# Fitting a nanobody to a helix-turn-helix domain

A surface that mixes hydrocarbon with charge poses an awkward problem: a binder must cover the greasy side chains without stranding nearby polar groups away from water. The site considered here, on a helix-turn-helix domain protein from an unclassified Pelotomaculum, is such a surface, with leucines and isoleucines lying among acidic and basic residues. The binder is a 123-residue nanobody. All the complexes are modelled, and every binding outcome is a prediction drawn from them rather than a measurement.

Target sequence: MPERAILKKHREKLGLTQQQVADIASINIRQYQRFESGERRISGTSFRIGAAIADILELDVHELVYNHTVEAYLKEKKEMERLKNQSEEE

Starting nanobody: QVQLVESGGGLVQAGGSLRLSCAASGRTISSDIMAWFRQAPGKEREFVAAVLRRGGTGYADSVKGRFTISRDNAKNTVFLQMNSLKPEDTAVYYCAAFGSYGSSDGGGPLAYWGQGTQVTVSS

This is the structural model for those sequences.
Amino acid sequence: MPERAILKKHREKLGLTQQQVADIASINIRQYQRFESGERRISGTSFRIGAAIADILELDVHELVYNHTVEAYLKEKKEMERLKNQSEEE
Amino acid sequence: QVQLVESGGGLVQAGGSLRLSCAASGRTISSDIMAWFRQAPGKEREFVAAVLRRGGTGYADSVKGRFTISRDNAKNTVFLQMNSLKPEDTAVYYCAAFGSYGSSDGGGPLAYWGQGTQVTVSS
């Protein structure tokens, strides 16, 4: 199950709206929605925000960082290197 | 049967203070997110403050620096200390508990709500 689906499943089971999660985590709703759309990964955000979301949704931080997101991390790292190389050519 | 019972509301002059209490029964709240929401007449219910499962806190911008949420696990109770109250804080205040994902109750959301307590701030 992809991370975005895990976030949504946990949030809905807990009876929280996306706005409520964003409010409790002290982020704006657009920042939170990027996690549930899959545009952003928990592993790619600040530790404060990631820890807050993991607390709120009762997520296994270990799985989010190492087991479930390793492939996404490596893909994200490759994309960041590609964009960095494009920026340097400009 | 899970019940959340708010108390401590009332009428207070602007600049004053109130302390709301939310006593929980039928469930231990030590691992829950506990939160306060409020609803003014003709408006949608809005977030006020929360204490996270491991003790972190979050506040709506409109109340930061004035309100403090706390939890006493021994009393199974959450509090909202409201200082420097303004007429804009007038609302019914609701306590909410958001339970553990791993709960075995199975079918529905794990959100629980109190019936609310009125806070009225006069100018």

Residues are numbered sequentially along each chain, not by an antibody scheme. At the outset, the nanobody's CDR2 loop lies against target Ile24, Ala52, Asp55 and Ile56, while CDR3 reaches the stretch from target Lys13 to Leu16, along with target Glu58. Every substitution is in the binder, and each mutant is made from and compared with the parent, the best design up to that point.

## 1. Phe98→Pro/Gly106→Val

Compared with the parent, Phe98→Pro/Gly106→Val produces much looser predicted binding. In CDR3, Phe98 lies against target Gly15 and Leu16, while Gly106 makes no steady contact. The mutant has no reliable pose. Proline removes the aromatic ring and both substitutions restrict the backbone, so lost packing or a distorted loop could be responsible.

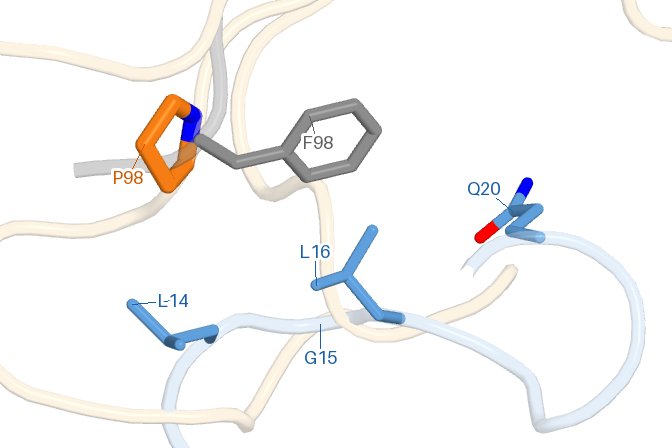
Phe98→Pro, overlaid on the parent's pose near target Gly15, Leu16 and Gln20, with the old side chain gray, the new one orange and target residues blue. Throughout, dashed lines are the polar contacts of just the one model drawn; a bond that most other predictions lack is treated as absent in the text.

## 2. Gly58→Gln/Ser100→Gly

The Gly58→Gln/Ser100→Gly mutant shows greatly reduced binding in the model. Gly58 in CDR2 only grazes target Ile24 and Ser26, and Ser100 in CDR3 hydrogen-bonds to target Glu58. Glycine gives up that hydroxyl, and glutamine may be too long for its space, but with no credible complex the two effects cannot be separated.

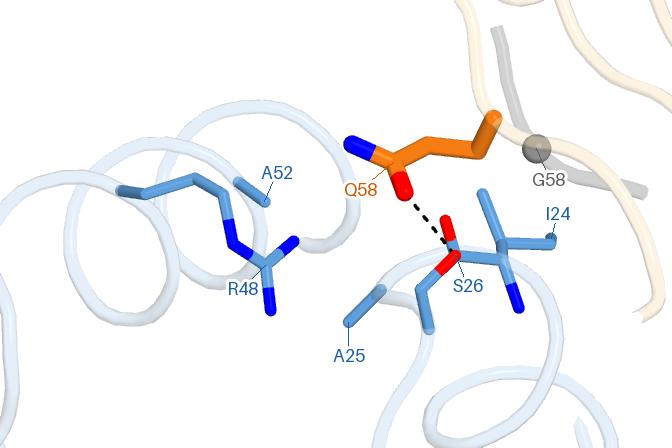
Gly58→Gln beside target Ile24, Ser26 and Arg48.

## 3. Phe98→Ala/Tyr101→Ile

For Phe98→Ala/Tyr101→Ile, the computed verdict is strongly detrimental. Alanine strips away the ring that covers target Gly15 and Leu16. Tyr101, also in CDR3, rests on target Lys9, His10 and Lys13 and makes a backbone hydrogen bond to target Glu58, which a branched isoleucine might disturb. No convincing pose remains.

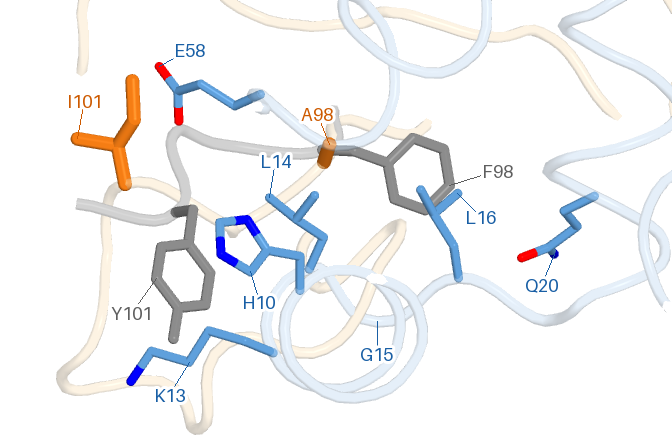
Phe98→Ala/Tyr101→Ile, overlaid on the parent's pose near target His10, Lys13, Leu16 and Glu58.

## 4. Ala50→Val/Leu110→Glu

Following Ala50→Val/Leu110→Glu, the nanobody is predicted to bind far more weakly, with no settled placement. Ala50 in CDR2 touches target Ile24, where valine may crowd it. Leu110 in CDR3 packs against target Lys13 and Leu14 and shares a backbone hydrogen bond with that lysine. Glutamate could in principle pair with the lysine, but it also puts charge against a leucine.

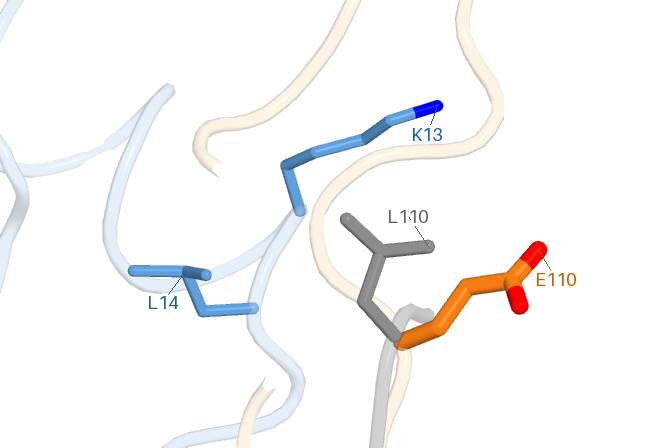
Leu110→Glu, overlaid on the parent's pose beside target Lys13 and Leu14.

## 5. Leu52→Phe/Arg53→Ser

Per the model, Leu52→Phe/Arg53→Ser sharply lowers affinity, leaving no dependable pose. Both positions are in CDR2. Leu52 nestles among target Ile24, Ala52, Asp55 and Ile56, while Arg53 hydrogen-bonds to the backbone of target Asp55 and Ile56 and lies against target Glu58. Serine has neither arginine's reach nor its charge, a plausible loss at this acidic edge, although the phenylalanine may also contribute.

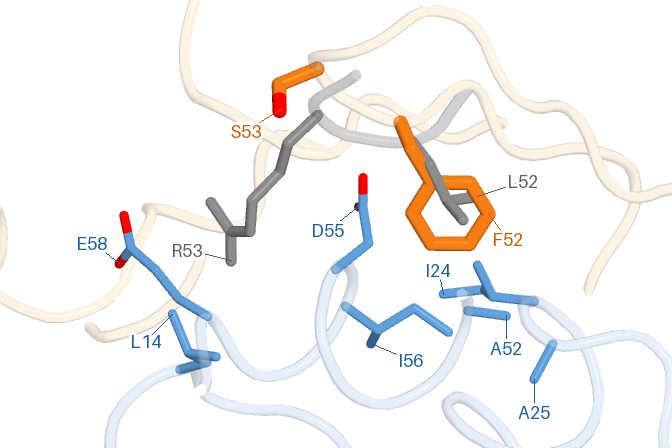
Leu52→Phe/Arg53→Ser, overlaid on the parent's pose near target Ile24, Asp55, Ile56 and Glu58.

## 6. Ala50→Tyr/Gly106→Asp

With Ala50→Tyr/Gly106→Asp introduced, predicted affinity falls steeply and the placement becomes uncertain. Gly106 has no lasting contact to lose, whereas Ala50 already meets target Ile24 with just a methyl group. Crowding by tyrosine is the simpler inference, consistent with the earlier valine mutant.

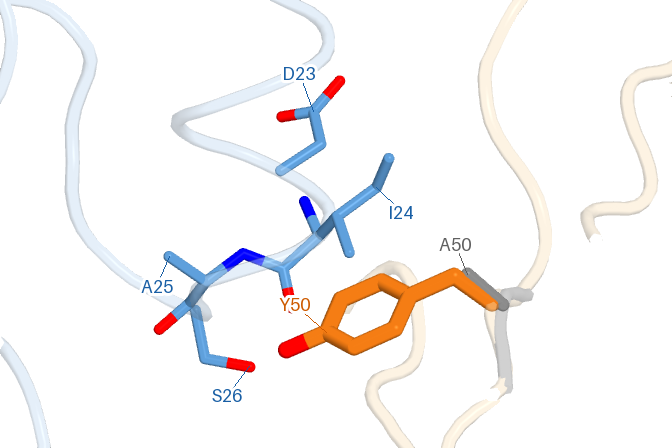
Ala50→Tyr, overlaid on the parent's pose near target Asp23, Ile24 and Ser26.

## 7. Leu52→Tyr/Tyr101→Ser

Compared with the parent, Leu52→Tyr/Tyr101→Ser produces tighter predicted binding, and this mutant becomes the parent. Tyr52 keeps leucine's packing partners and adds a hydrogen bond to the backbone of target Ile24. Ser101 lets go of target Lys9 and His10 but retains target Lys13 and the backbone bond to target Glu58, and its hydroxyl now bonds to that glutamate too. Either substitution could account for the gain.

The surroundings also shift. Binder Arg53 gains a salt bridge to target Glu58, binder Tyr59 a backbone bond to target Ser26, and binder Ile33 contact with target Ile24. Contacts lost include binder Phe37 with target Gln20, binder Phe98 with target Gly15, and the backbone bond from binder Leu110 to target Lys13.

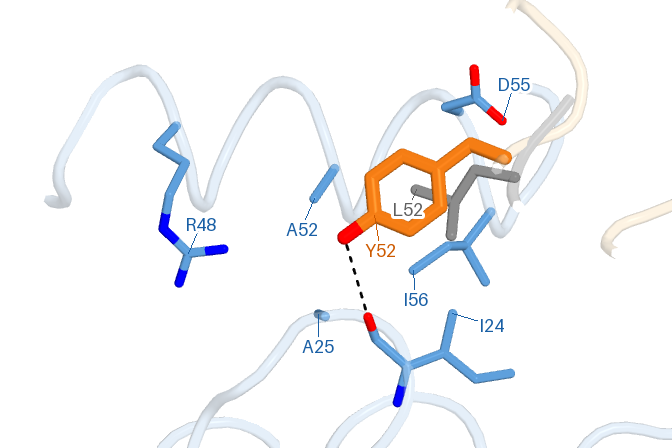
Leu52→Tyr among target Ile24, Ala52, Asp55 and Ile56.

## 8. Tyr59→Ile/Ser100→Asn

The Tyr59→Ile/Ser100→Asn mutant shows much weaker modelled binding and no reliable pose. Tyr59 in CDR2 bonds to target Ser26 through its backbone, which isoleucine could also do, and Ser100 now only brushes target Leu14 and Glu58. These contacts do not explain so large a loss.

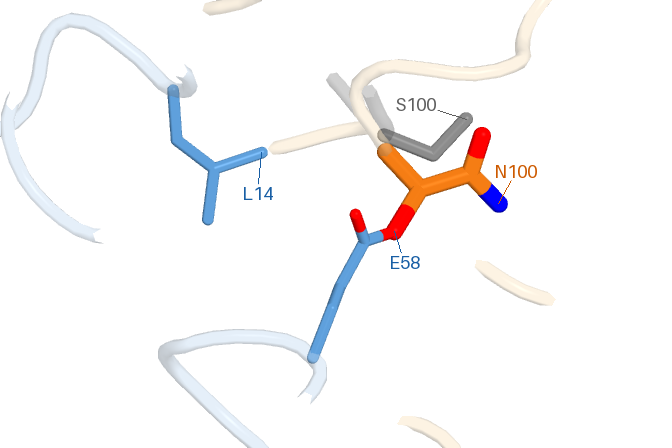
Ser100→Asn near target Leu14 and Glu58.

## 9. Tyr52→Asn/Ser100→Arg

The prediction for Tyr52→Asn/Ser100→Arg is strongly unfavorable, with no credible complex. Asparagine is short and polar, so it probably cannot cover target Ile24, Ala52 and Ile56 as tyrosine does. Arginine might seem a natural partner for nearby target Glu58, but it needs far more room than Ser100.

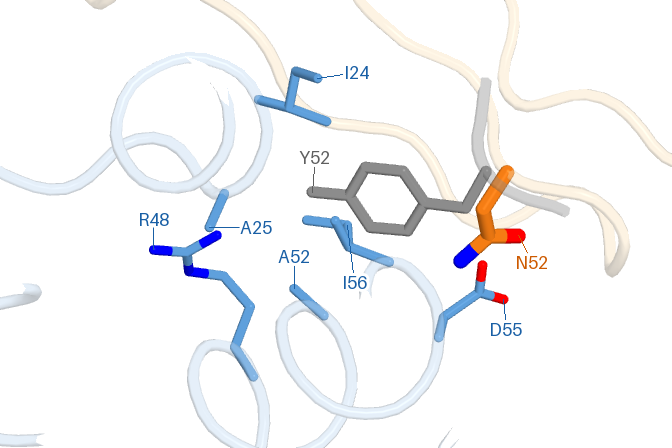
Tyr52→Asn, overlaid on the parent's pose among target Ile24, Ala52, Asp55 and Ile56.

## 10. Arg54→Ser/Ser101→Tyr

Following Arg54→Ser/Ser101→Tyr, the nanobody is expected to bind far more weakly, and its pose is unresolved. Arg54 in CDR2 lies against target Asp55 and bonds to it through the backbone; serine removes a positive charge beside that acid. Restoring Tyr101 sacrifices the hydroxyl bond to target Glu58. The starting design accommodates Tyr101, however, so its return alone may not explain the loss.

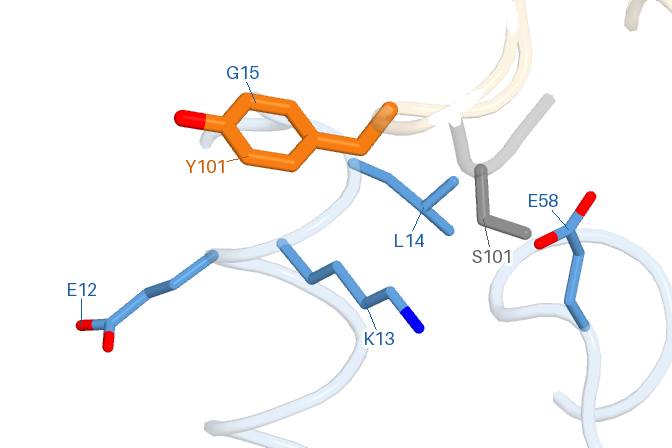
Ser101→Tyr, overlaid on the parent's pose near target Lys13, Leu14 and Glu58.

## 11. Ser101→Asp/Leu110→Phe

According to the model, Ser101→Asp/Leu110→Phe greatly lowers affinity. Aspartate puts a negative charge where serine bonds to target Glu58, which invites repulsion. Phenylalanine keeps position 110 hydrophobic but may fit target Leu14 less well than leucine. No trustworthy pose emerges to distinguish these explanations.

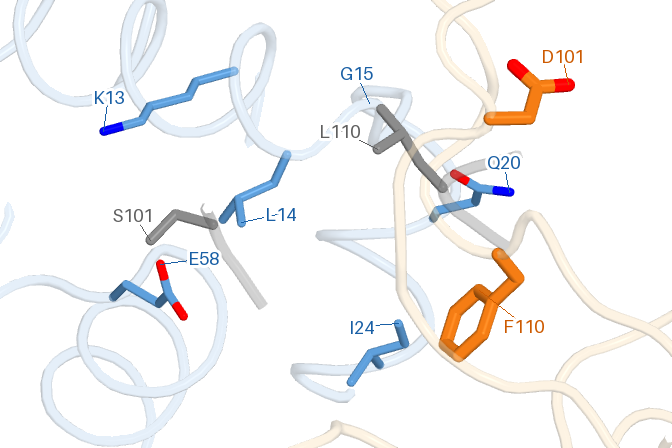
Ser101→Asp/Leu110→Phe, overlaid on the parent's pose near target Lys13, Leu14 and Glu58.

## 12. Phe98→Ala/Ser101→Leu

With Phe98→Ala/Ser101→Leu introduced, computed affinity drops sharply and no clear pose survives. In this parent, Phe98 spans target Leu16, Gln20 and Ile24, a reach that alanine cannot match. Leucine meanwhile has no hydroxyl to offer target Glu58. Every mutant lacking the Phe98 ring so far fares badly, though always with a second substitution.

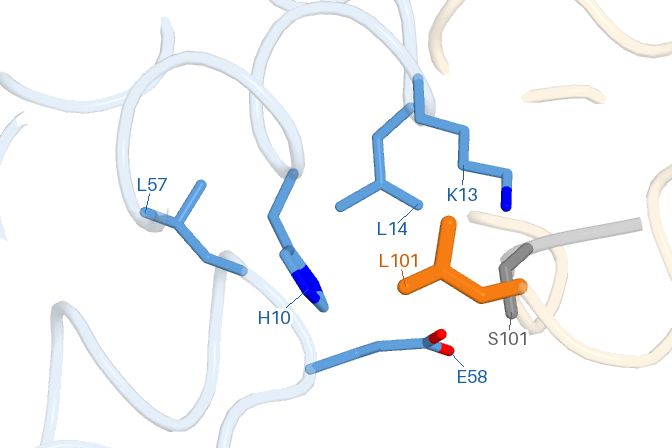
Ser101→Leu near target His10, Lys13 and Glu58.

## 13. Ser103→Asp/Ala111→Ser

Relative to the parent, Ser103→Asp/Ala111→Ser gives tighter predicted binding, and both substitutions are carried forward. Neither CDR3 position touches the target steadily, before or after. Instead, binder Ser104 now packs against target Lys13 and hydrogen-bonds to its backbone, while binder Asp105 regains the salt bridge it makes with that lysine in the starting design. The effect seems indirect, perhaps a change in the loop's preferred shape.

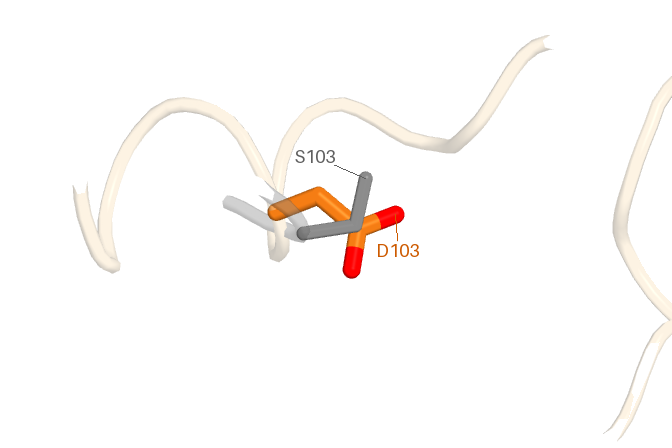
Ser103→Asp, with no target residue close enough to be drawn.

## 14. Met34→Val/Gly106→Asp

The Met34→Val/Gly106→Asp mutant shows reduced predicted binding. Neither position 34 in CDR1 nor position 106 has a steady target contact in either design, so the interface offers no explanation. Residue 34 usually points into a nanobody's core, where valine might alter the support beneath the loops.

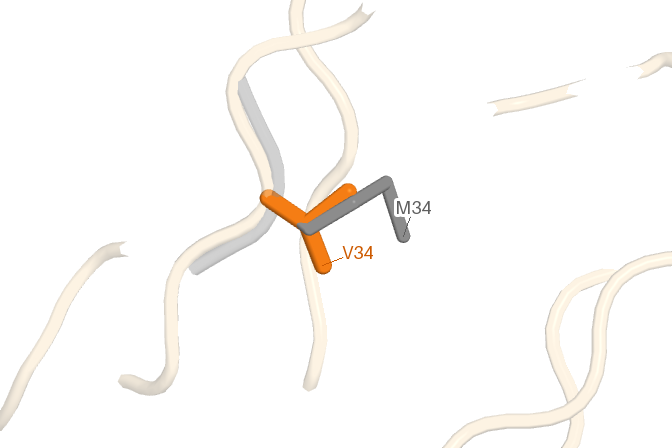
Met34→Val, with no target residue near enough to appear.

## 15. Gly102→Asp/Gly106→Asp

The computed verdict on Gly102→Asp/Gly106→Asp is essentially neutral, and the parent stays. Both CDR3 positions remain clear of the target, so the new carboxylates presumably face water. Asp106 is evidently tolerable here, which shifts suspicion in the earlier mutants toward Ala50→Tyr and Met34→Val, without proving the case.

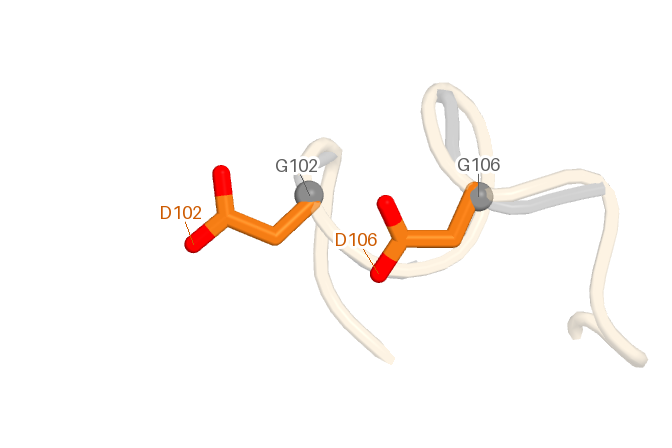
Gly102→Asp/Gly106→Asp, with no target residue within drawing range.

## 16. Ser100→Asp/Ser101→Pro

Following Ser100→Asp/Ser101→Pro, modelled binding is far weaker, with no dependable placement. Proline has neither a backbone NH nor a hydroxyl, so it cannot donate hydrogen bonds to target Glu58 as Ser101 can. Aspartate at position 100, which skims that glutamate and target Leu14, may add repulsion.

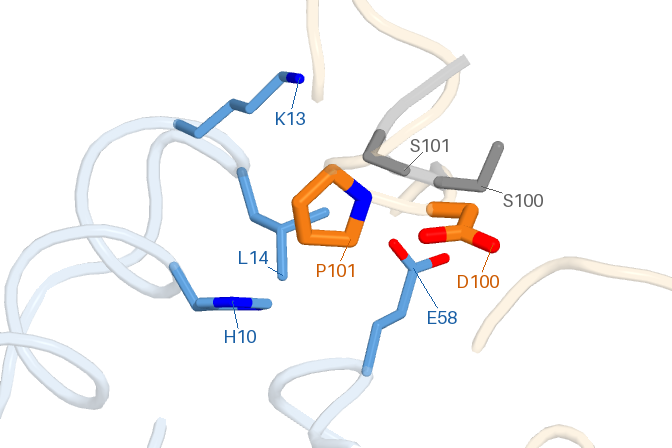
Ser100→Asp/Ser101→Pro, overlaid on the parent's pose near target Lys13, Leu14 and Glu58.

## 17. Ile33→Leu/Tyr52→Glu

Per the model, Ile33→Leu/Tyr52→Glu cuts affinity severely and leaves the pose undetermined. Ile33 in CDR1 shares target Ile24 and Ile56 with Tyr52. Leucine changes its shape modestly, whereas glutamate brings charge onto a hydrophobic patch beside target Asp55. The glutamate is the likelier culprit, though it is not tested alone.

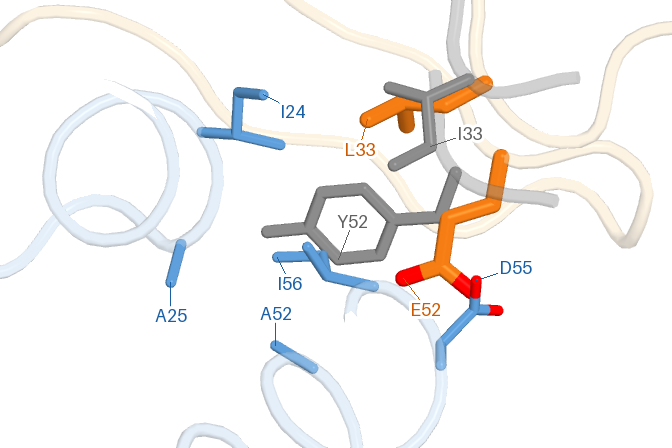
Ile33→Leu/Tyr52→Glu, overlaid on the parent's pose near target Ile24, Asp55 and Ile56.

## 18. Tyr52→Leu/Gly58→Asn

With Tyr52→Leu/Gly58→Asn introduced, predicted affinity rises, and this mutant becomes the parent. Leu52 keeps the packing on target Ile24, Ala52, Asp55 and Ile56 but gives up tyrosine's bond to the backbone of target Ile24. Asn58 now supplies a bond to that backbone, hydrogen-bonds to target Arg48 and rests against target Ser26, where glycine scarcely made contact. The pair appears to divide the work, with leucine covering the hydrophobic patch and the amide serving its polar rim.

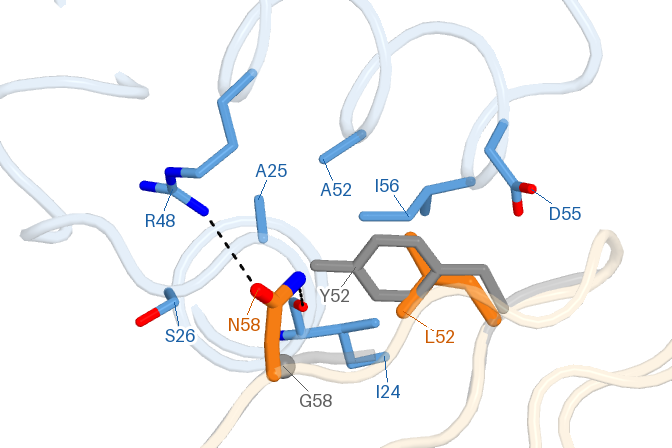
Tyr52→Leu/Gly58→Asn near target Ile24, Ser26, Arg48 and Ile56.

## 19. Leu52→Tyr/Ser104→Glu

Compared with the parent, Leu52→Tyr/Ser104→Glu produces much looser predicted binding and is not kept. A pose is still defined: Tyr52 recovers its bond to the backbone of target Ile24, but Glu104 loses serine's contact with target Lys13 and forms no salt bridge. Binder Asn58 trades packing on target Ser26 for a hydrogen bond, and binder Ser100 bonds to target Glu58. Binder Phe98 slips off target Gln20, and binder Leu110 off target Gly15.

Extra hydrogen bonds thus do not guarantee a better prediction. Because earlier parents accommodate tyrosine, the cost may come from Glu104, or from Tyr52 and Asn58 competing for the same stretch of backbone.

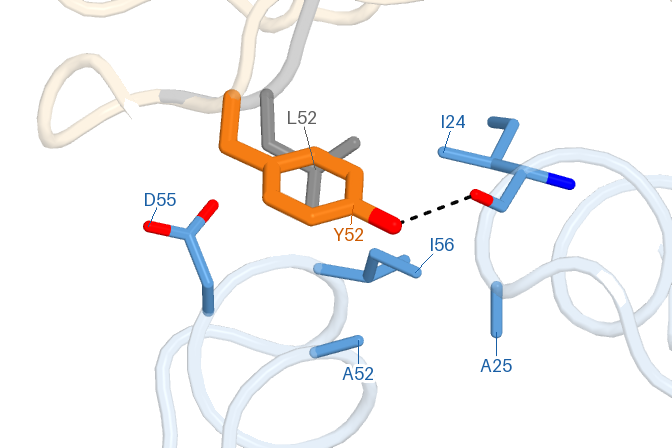
Leu52→Tyr among target Ile24, Ala52, Asp55 and Ile56.

## The resulting design

The best design overall is mutant 18, which carries Gly58→Asn/Tyr101→Ser/Ser103→Asp/Ala111→Ser relative to the start. It is predicted to bind far better than the starting nanobody, with a confidently modelled interface.

Final nanobody: QVQLVESGGGLVQAGGSLRLSCAASGRTISSDIMAWFRQAPGKEREFVAAVLRRGGTNYADSVKGRFTISRDNAKNTVFLQMNSLKPEDTAVYYCAAFGSSGDSDGGGPLSYWGQGTQVTVSS

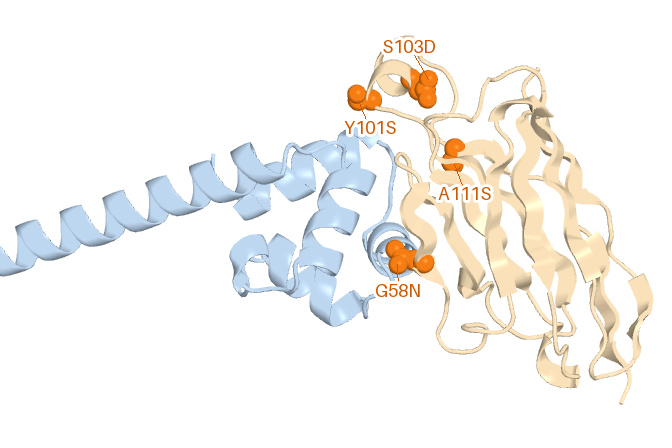
The final complex, with the target pale blue, the binder pale orange and side chains that differ from the start shown as orange spheres.

## What this target wants

The predictions favor hydrophobic cover over target Ile24 and Ile56. Binder Leu52 provides it, supported by Ile33, the framework residue Phe47 and a small Ala50. Tyrosine also serves at position 52 when position 58 is glycine. Binder Phe98 extends the cover to target Leu16 and Gln20, and binder Leu110 to target Leu14 and Gly15.

Around this patch, the predictions favor well-placed polar groups. Binder Arg53 and Arg54 meet the acidic edge at target Asp55, and Arg53 also pairs with target Glu58, which receives hydrogen bonds from binder Ser101. Binder Asn58 engages target Arg48 and the backbone of target Ile24, the backbone of binder Tyr59 holds target Ser26, and a small Ser104 sits against target Lys13.

The changes to avoid, on these predictions, are short polar or acidic residues at binder position 52, bulk at 50, loss of the Phe98 ring or either arginine, and replacement of Ser100 or Leu110. Acid or proline at binder position 101 is also disfavored, whereas aspartate is tolerated at the non-contacting positions 102, 103 and 106. Since every mutant carries a pair of substitutions, these preferences for individual positions remain inferences.